The target is an alpha/beta hydrolase fold containing protein from bacteria.

Target sequence: MKIERADLVAHDIGNMVGYAFAVQNPQRVTRFVLIDAPVPGIGPWEEVLKNPLLWHFRFGGPDMERLVAGRERIYLDRFWNEFSANPARFTEGSRAHYAKLYAQPGAMRAGFAQFAAFDQDAIDNKASLAANGKLSMPVLAIGGEKSFGPMMATVMPSPRATSPRV

Starting minibinder sequence: SFFFFFHHVHFRTVRPRDGRPPIIVVSPPPAPGDDDDFDFEALGFDPETAEILRRIVRLEKPDDEEDEEELRRYVR

The two are predicted to dock like this:
Amino acid sequence: MKIERADLVAHDIGNMVGYAFAVQNPQRVTRFVLIDAPVPGIGPWEEVLKNPLLWHFRFGGPDMERLVAGRERIYLDRFWNEFSANPARFTEGSRAHYAKLYAQPGAMRAGFAQFAAFDQDAIDNKASLAANGKLSMPVLAIGGEKSFGPMMATVMPSPRATSPRV
Amino acid sequence: SFFFFFHHVHFRTVRPRDGRPPIIVVSPPPAPGDDDDFDFEALGFDPETAEILRRIVRLEKPDDEEDEEELRRYVR
């Protein structure tokens, strides 16, 4: 069945997909919820880029790929430990599973490339905002206390507040 | 994910019985170990919807593949 009208709940990298759909199809989205990640180029993006917690947005290239080779678990552990209110939820089995996946040839490079694309994404989203205008549906932006909670409250023009428990 | 290198996007569709609009969830896949970091009732969803969203955030296939296909064009 085609999407006629729906509530849209986006999380993390899905926020970019959700924003792109909502800005181009506002009559098809009844409410839009964004969880735990900024949308490049939208809202206070320049202030987001100054946050030292987000240094991984600029981390990559052949030398960094060599640096993390054989040490992927250390790099990944940083995200689980620093961005979660309860790092213990990420069990050793889960952490080992993802470290093994990201040790495969090209996996870290692909992940680095995702973050490296944010500069172009910001350009594209700014152009889309200029062409299509602000979102017209209710928007609720939510972030964790140790991650994007305070910044998420200012990301969208809608009057929805965020204050998720850590 | 902004916080993880996992860059795949999953789509889930929830269809409430009471005639409310469907809910489309767009997220990275959950990690093995199946922890749910989100309290959907605290986000303002009613308990039935919150339970549906919790189940959907865990790696389940979408109810409507046409919805997934349409949304996929917005993925880089």
């Amino acid at each position: 069945m085609k999407i006629e009208r729906a509530d849209l709940v986006a999380h993390d990298i899905g926020n970019m997909v959700g924003y792109a759909f909502a800005v181009q199809n506002p009559q098809r989205v009844t409410r839009f919820v964004l969880i735990d990640a900024p949308v490049p180029g939208i809202g206070p993006w320049e202030e987001v880029l100054k946050n030292p917690l987000l240094w991984h947005f600029r981390f990559g290239g052949p030398d960094m790929e060599r640096l993390v080779a054989g040490r992927e678990r250390i790099y990944l552990d940083r995200f689980w430990n620093e961005f979660s209110a309860n790092p213990a939820r990420f069990t050793e089995g889960s952490r080992a599973h993802y470290a093994k996946l990201y040790a495969q040839p090209g996996a870290m490079r692909a992940g680095f490339a995702q973050f490296a694309a944010f500069d172009q994404d910001a350009i594209d989203n700014k152009a889309s905002l200029a062409a299509n205008g602000k979102l017209s549906m209710p928007v609720l932006a939510i972030g964790g206390e140790k991650s994007f909670g305070p910044m998420m409250a200012t990301v969208m023009p809608s009057p929805r507040a965020t204050s998720p428990r850590v | 994910s902004f916080f993880f290198f996992f860059h795949h996007v999953h789509f889930r569709t929830v269809r409430p019985r009471d005639g409310r609009p469907p809910i489309i969830v767009v997220s990275p896949p959950p990690a093995p170990g199946d922890d749910d970091d989100f309290d959907f009732e605290a986000l303002g969803f009613d308990p039935e919807t919150a339970e549906i969203l919790r189940r959907i955030v865990r790696l389940e296939k979408p109810d409507d593949e046409e919805d997934e296909e349409e949304l996929r064009r917005y993925v880089r």

The structures and binding effects described here, however plausible, are computed rather than measured.

## Step 1: F5P, D36V, V57L

The F5P/D36V/V57L variant far outperforms the starting design in predicted binding and becomes the baseline. In the binder's N-terminal loop, P5 keeps the backbone hydrogen bond to target Y102 and nestles against L76, F79, G111 and F115. Binder L57 reaches from the first helix to target H11, which the new valine only grazes. The pose shifts, and binder F2 gains target P40 and W45. Proline may hold the loop in a useful shape, though its effect is not isolated.

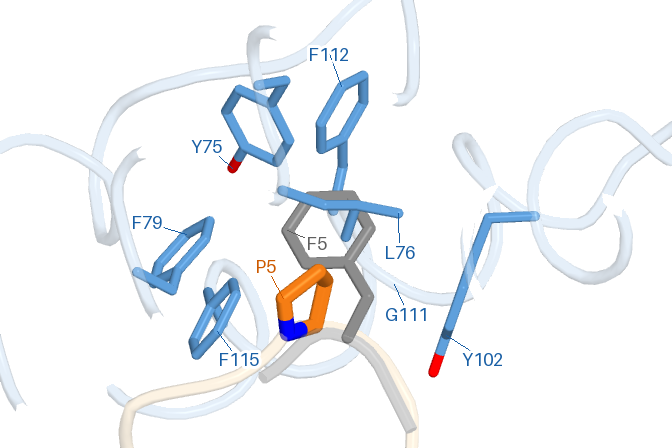
F5P beside target L76, F79, Y102 and F115, with the old side chain gray, the new one orange and target residues blue. Here and below, any dashes link polar atoms that lie close in one sampled model; the text goes by what most predictions agree on, which may be fewer bonds.

## Step 2: V25A, P28M, D35T

The model says V25A, P28M and D35T greatly weaken the interface, so the baseline stays. The loop methionine meets target D12 and I13 just as proline does, and the other mutated sites remain marginal. Binder V9 loses target I13 and G14, but the local contacts do not explain so large a drop.

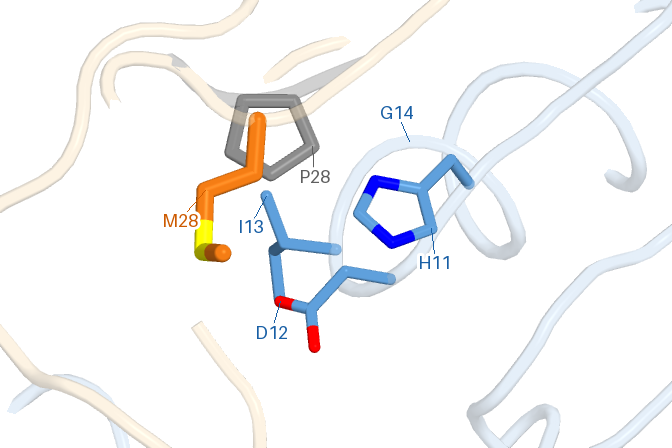
P28M beside target H11, D12, I13 and G14.

## Step 3: R15E, P22I, D39E

Introduce R15E, P22I and D39E and you get a decline in predicted binding, so none is kept. R15E removes a salt bridge to target E4, whose charge glutamate cannot complement. Just before the binder's second strand, I22 touches target D7 and V9 but lacks proline's backbone hydrogen bond to D7. Binder E39 makes no lasting contact, and the pose shifts. The lost polar links are a plausible cause.

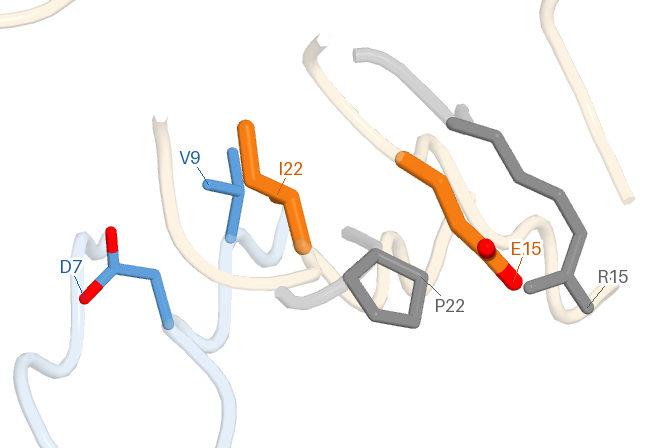
P22I and R15E with target D7 and V9, the old binder overlaid on the new pose.

## Step 4: S1D, V9A, L57Y

The S1D/V9A/L57Y variant is predicted to bind much less tightly than the baseline and is dropped. S1D puts an acid beside target D12, which it hydrogen-bonds only through its backbone. V9A shortens a loop side chain resting on target I13, G14 and V17, leaving only faint contact. Binder Y57 still meets target H11. Charge repulsion and lost packing may both contribute.

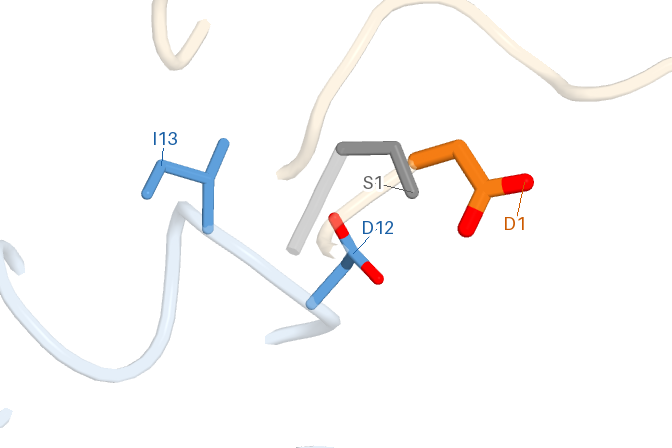
S1D beside target D12 and I13.

## Step 5: S1D, P21Y, F45H

With S1D, P21Y and F45H on the binder, computed affinity falls far below the baseline, which stands. Binder D1 loses serine's hydrogen bonds to target D12 and Q114. In the shifted pose, binder F2 also parts from target D12, A37 and P38. The tyrosine finds target R5 and T30 and the histidine finds I142, apparently too little to offset the displaced N-terminus.

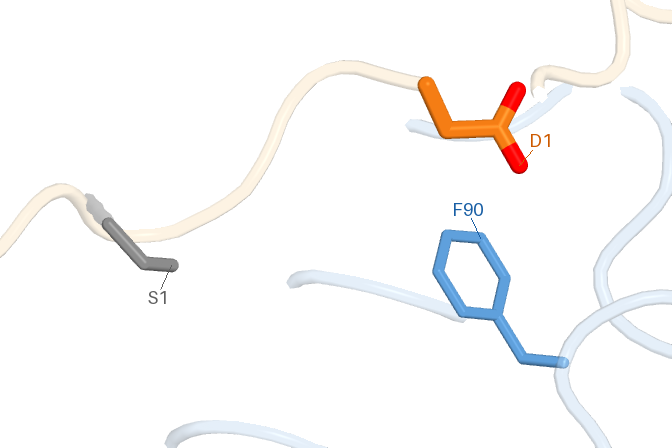
S1D near target F90, the old binder overlaid on the new pose.

## Step 6: F38K, F40G, L57I

Introducing F38K, F40G and L57I is expected to lower binding sharply, and the set is discarded. In the baseline, both loop phenylalanines lean on target I35, whereas neither lysine nor glycine holds a contact. The pose moves, and binder residue 57 trades target H11 for V9. This hydrophobic part of the target's sheet probably needs more cover than a charged side chain or glycine provides.

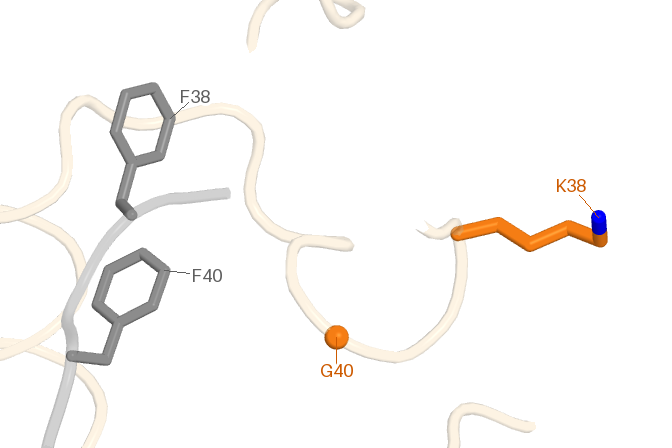
F38K and F40G, the old binder overlaid on the new pose, with no target residue near enough to draw.

## Step 7: P5F, F38D, I56L

The P5F/F38D/I56L variant badly underperforms the baseline in modelled binding and is not kept. Binder F5 retains target Y102 but gives up L76, F79, G111 and F115, while binder S1 and F2 lose their hydrogen bonds to target D12. F38D abandons target H11 and I35 and sets a charge against nonpolar I142. Either change could be costly. Binder residue 56 stays off the interface.

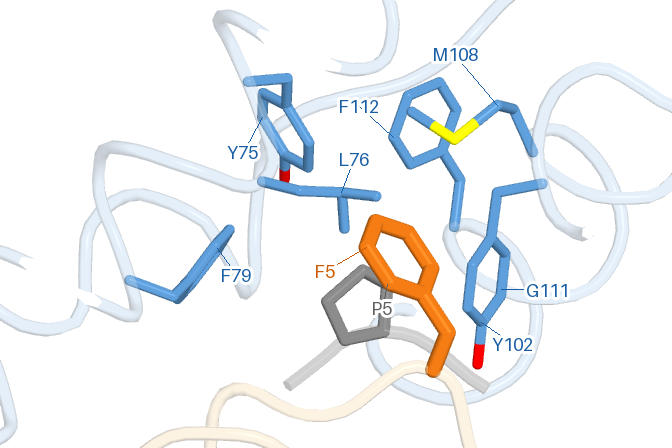
P5F among target L76, F79, Y102 and G111.

## Step 8: R15N, I24V, F38L

According to the model, R15N, I24V and F38L weaken the interface, leaving the baseline in place. Neutral asparagine forfeits the salt bridge to target E4. On the binder's second strand, V24 keeps its backbone pairing with target D7 and V9 but no longer reaches A6. Binder L38 holds target I35 and exchanges H11 for I142. Several modest losses may be adding up.

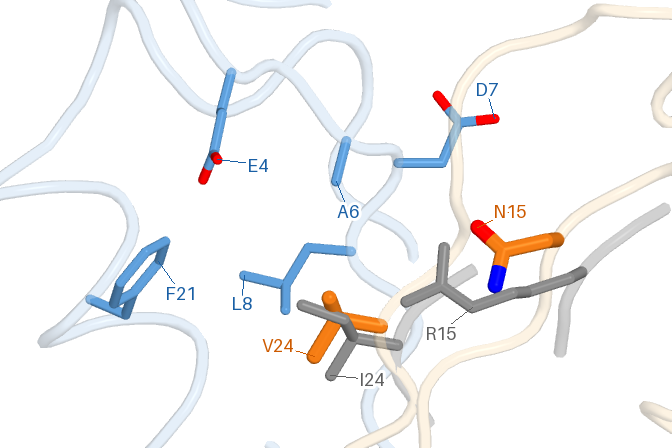
I24V and R15N with target E4, A6, D7, L8 and F21.

## Step 9: F2I, F6L, G33Y

Make F2I, F6L and G33Y and the result is no real shift in predicted binding, so the baseline is retained. Binder I2 keeps target D12, F57 and F118 and gains H56 and F115, but leaves I13, A37, P38, P40 and W45. Binder L6 holds only target Y102. The new loop tyrosine settles against target W80 and F90, and this aromatic contact may balance the losses.

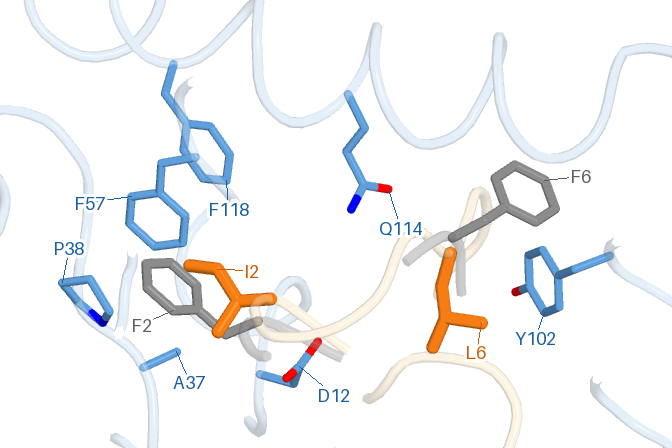
F2I and F6L among target D12, A37, P38, F57, Y102 and F118.

## Step 10: S1K, P22V, S27N

The S1K/P22V/S27N variant binds less tightly than the baseline in the prediction and is set aside. Despite its complementary charge, binder K1 only brushes target D12. P22V, like P22I, comes with a shifted pose and loss of that residue's backbone bond to target D7. Binder N27 adds hydrogen bonds to target D12 and I13, seemingly not enough when binder F2 also loses target A37, P38 and P40.

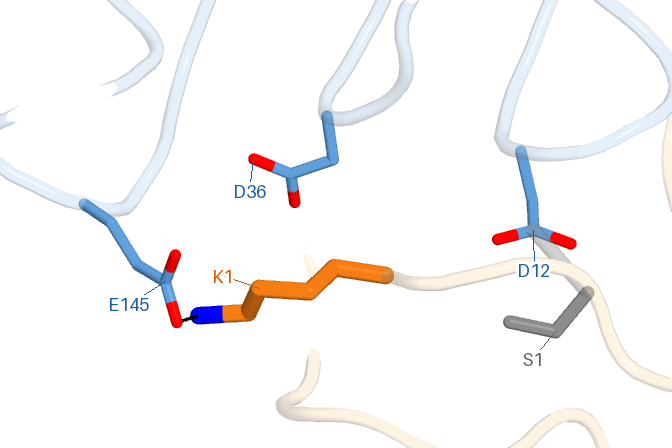
S1K near target D12, D36 and E145, the old binder overlaid on the new pose.

## Step 11: P5A, D35N, F45L

For P5A, D35N and F45L, predicted affinity is greatly decreased, and the baseline holds. Of proline's target partners, alanine keeps only F115, and binder S1 loses its bonds to target D12 and Q114. A smaller, more flexible residue may anchor the loop less well. The asparagine's backbone bond to target R89 and the leucine's contact with L140 do not appear to compensate.

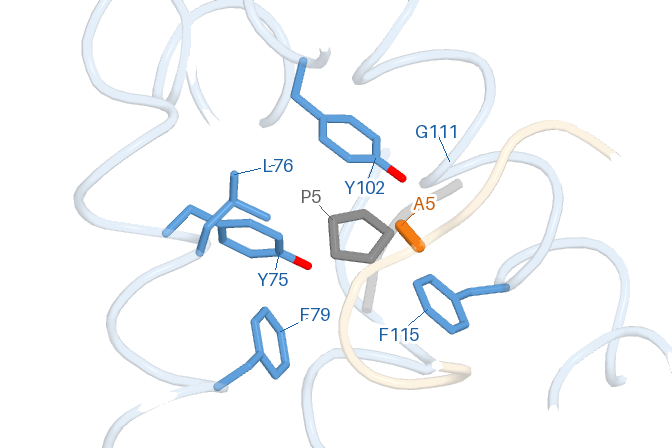
P5A among target L76, F79, Y102, G111 and F115.

## Step 12: F38Y, F45W, V75I

Introducing F38Y, F45W and V75I is predicted to raise binding, and all three enter the baseline. Binder Y38 keeps a ring against target I35, swaps H11 for I142 and hydrogen-bonds to target D36, a natural partner for a hydroxyl. The larger W45 lies against target D7, V9 and R31, which phenylalanine only skims. Binder I75 has no stable contact, so the aromatic mutations are the likelier contributors, though neither is tested alone.

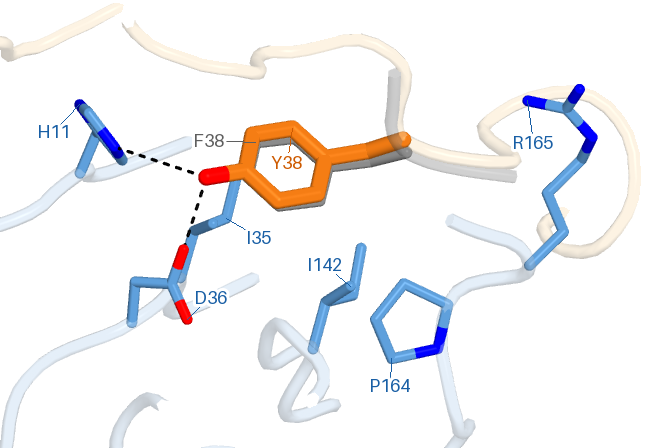
F38Y beside target H11, I35, D36 and I142.

## Step 13: F4Y, R20F, D34E

In computed binding, the F4Y/R20F/D34E variant underperforms the new baseline and is dropped. Binder Y4 keeps target F79 but exchanges W80 for Y102. R20F removes a positive charge near target R31 without adding contact. Binder E34 hydrogen-bonds to target H11 and R89 but sits near acidic D12. That repulsion may hurt, as may the lost bridge between binder R15 and target E4.

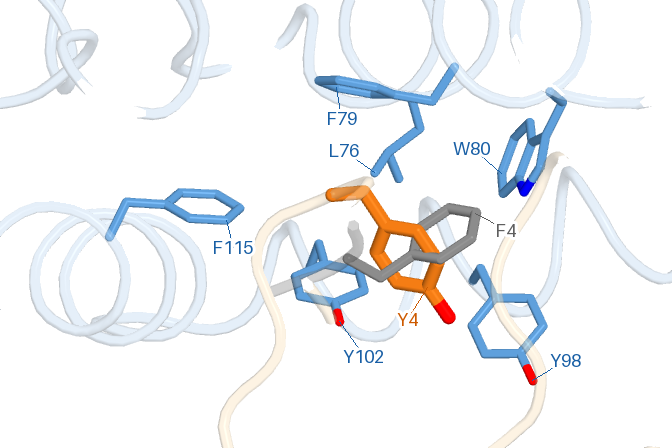
F4Y among target F79, W80, Y98 and Y102.

## Step 14: P5F, I24M, P30E

The model has P5F, I24M and P30E weakening the interface, so they are not carried forward. The methionine adds target F21 with strand pairing intact, and the glutamate reaches target Y98. However, binder F5 again loses target G111 and F115, although it touches L76, and neighboring F4 loses target W80. This supports the inference that proline fits the loop better than a bulky ring.

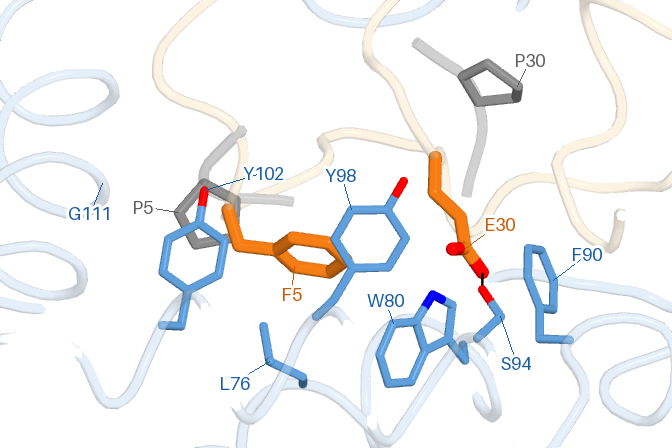
P5F and P30E with target L76, W80, Y98, Y102 and G111.

## Step 15: F6W, F40M, A42N

Introduce F6W, F40M and A42N and predicted binding declines, leaving the baseline unchanged. Tryptophan meets target Y98 and Y102 just as phenylalanine does, so its bulk brings no new partner. Binder M40 scarcely reaches target I35, and A42N loses a faint contact with target R160. Thinner cover of I35 is a possible cause, consistent with F40G.

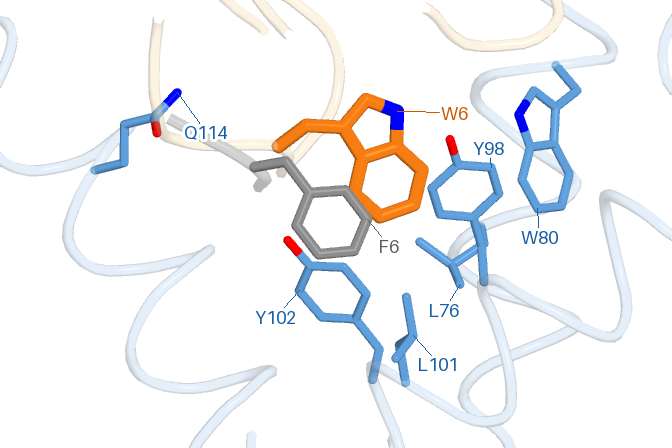
F6W beside target Y98, L101 and Y102.

## Step 16: F3L, V25I, L43M

The F3L/V25I/L43M variant is expected to bind far less tightly than the baseline and is discarded. As the pose shifts, binder residue 3 moves from target F83 and F148 to F79 and W80, and binder F4 loses W80. L43M gives up a backbone bond to target R31 and packing against V33 and L140. Binder residue 25 stays peripheral, so the disturbed loops probably account for the drop.

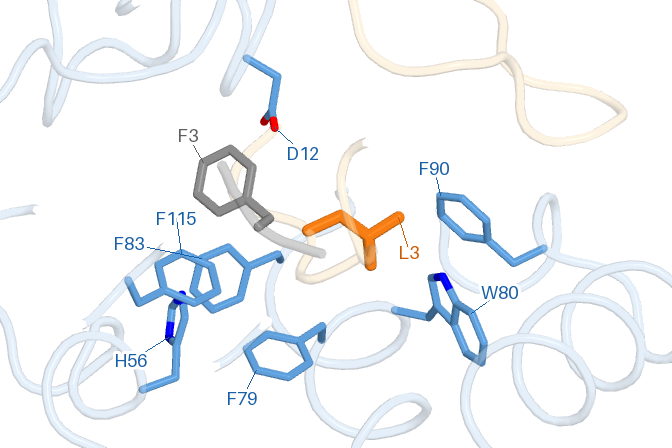
F3L near target F79, W80 and F83, the old binder overlaid on the new pose.

## What the predictions favor

The best design comes from step 12 and carries F5P, D36V, F38Y, F45W, V57L and V75I. Its predicted binding is far better than the starting design's, and its interface is modelled with confidence.

Final sequence: SFFFPFHHVHFRTVRPRDGRPPIIVVSPPPAPGDDVDYDFEALGWDPETAEILRRILRLEKPDDEEDEEELRRYIR

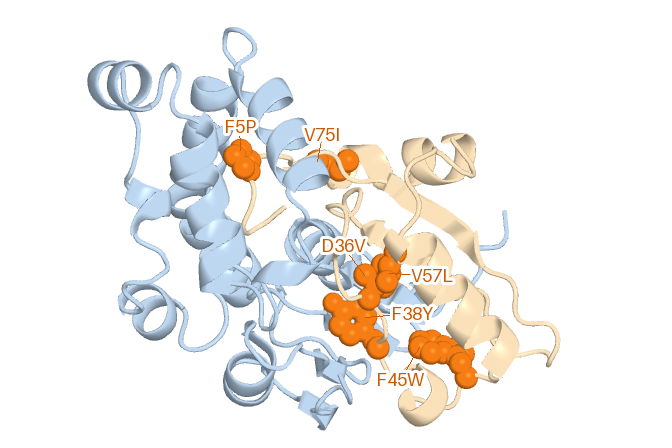
The final complex, with the target pale blue, the binder pale orange and side chains that differ from the start as orange spheres.

Because the mutations come in groups, preferences at single positions are inferences. At the binder's N-terminus, the predictions favor S1 bonding to target D12, then phenylalanines around a rigid P5. Binder F2 lies against target W45, F57 and F118, F3 against F83 and F148, F4 against F79 and W80, and F6 against Y98 and Y102. Aliphatic residues at positions 2 and 6 are tolerated alongside G33Y.

Further along, they favor backbone pairing of binder P22, I24 and V26 with target D7, V9 and H11, a positive residue 15 opposite target E4, and nonpolar binder V9 and L57. The target's sheet is best covered by large hydrophobic side chains: binder Y38, which also bonds to target D36, together with binder F40, L43 and W45.

The predictions disfavor charge at binder positions 1 and 38, replacing P5 or P22, removing the charge at 15, and shrinking the side chain at 9 or 40.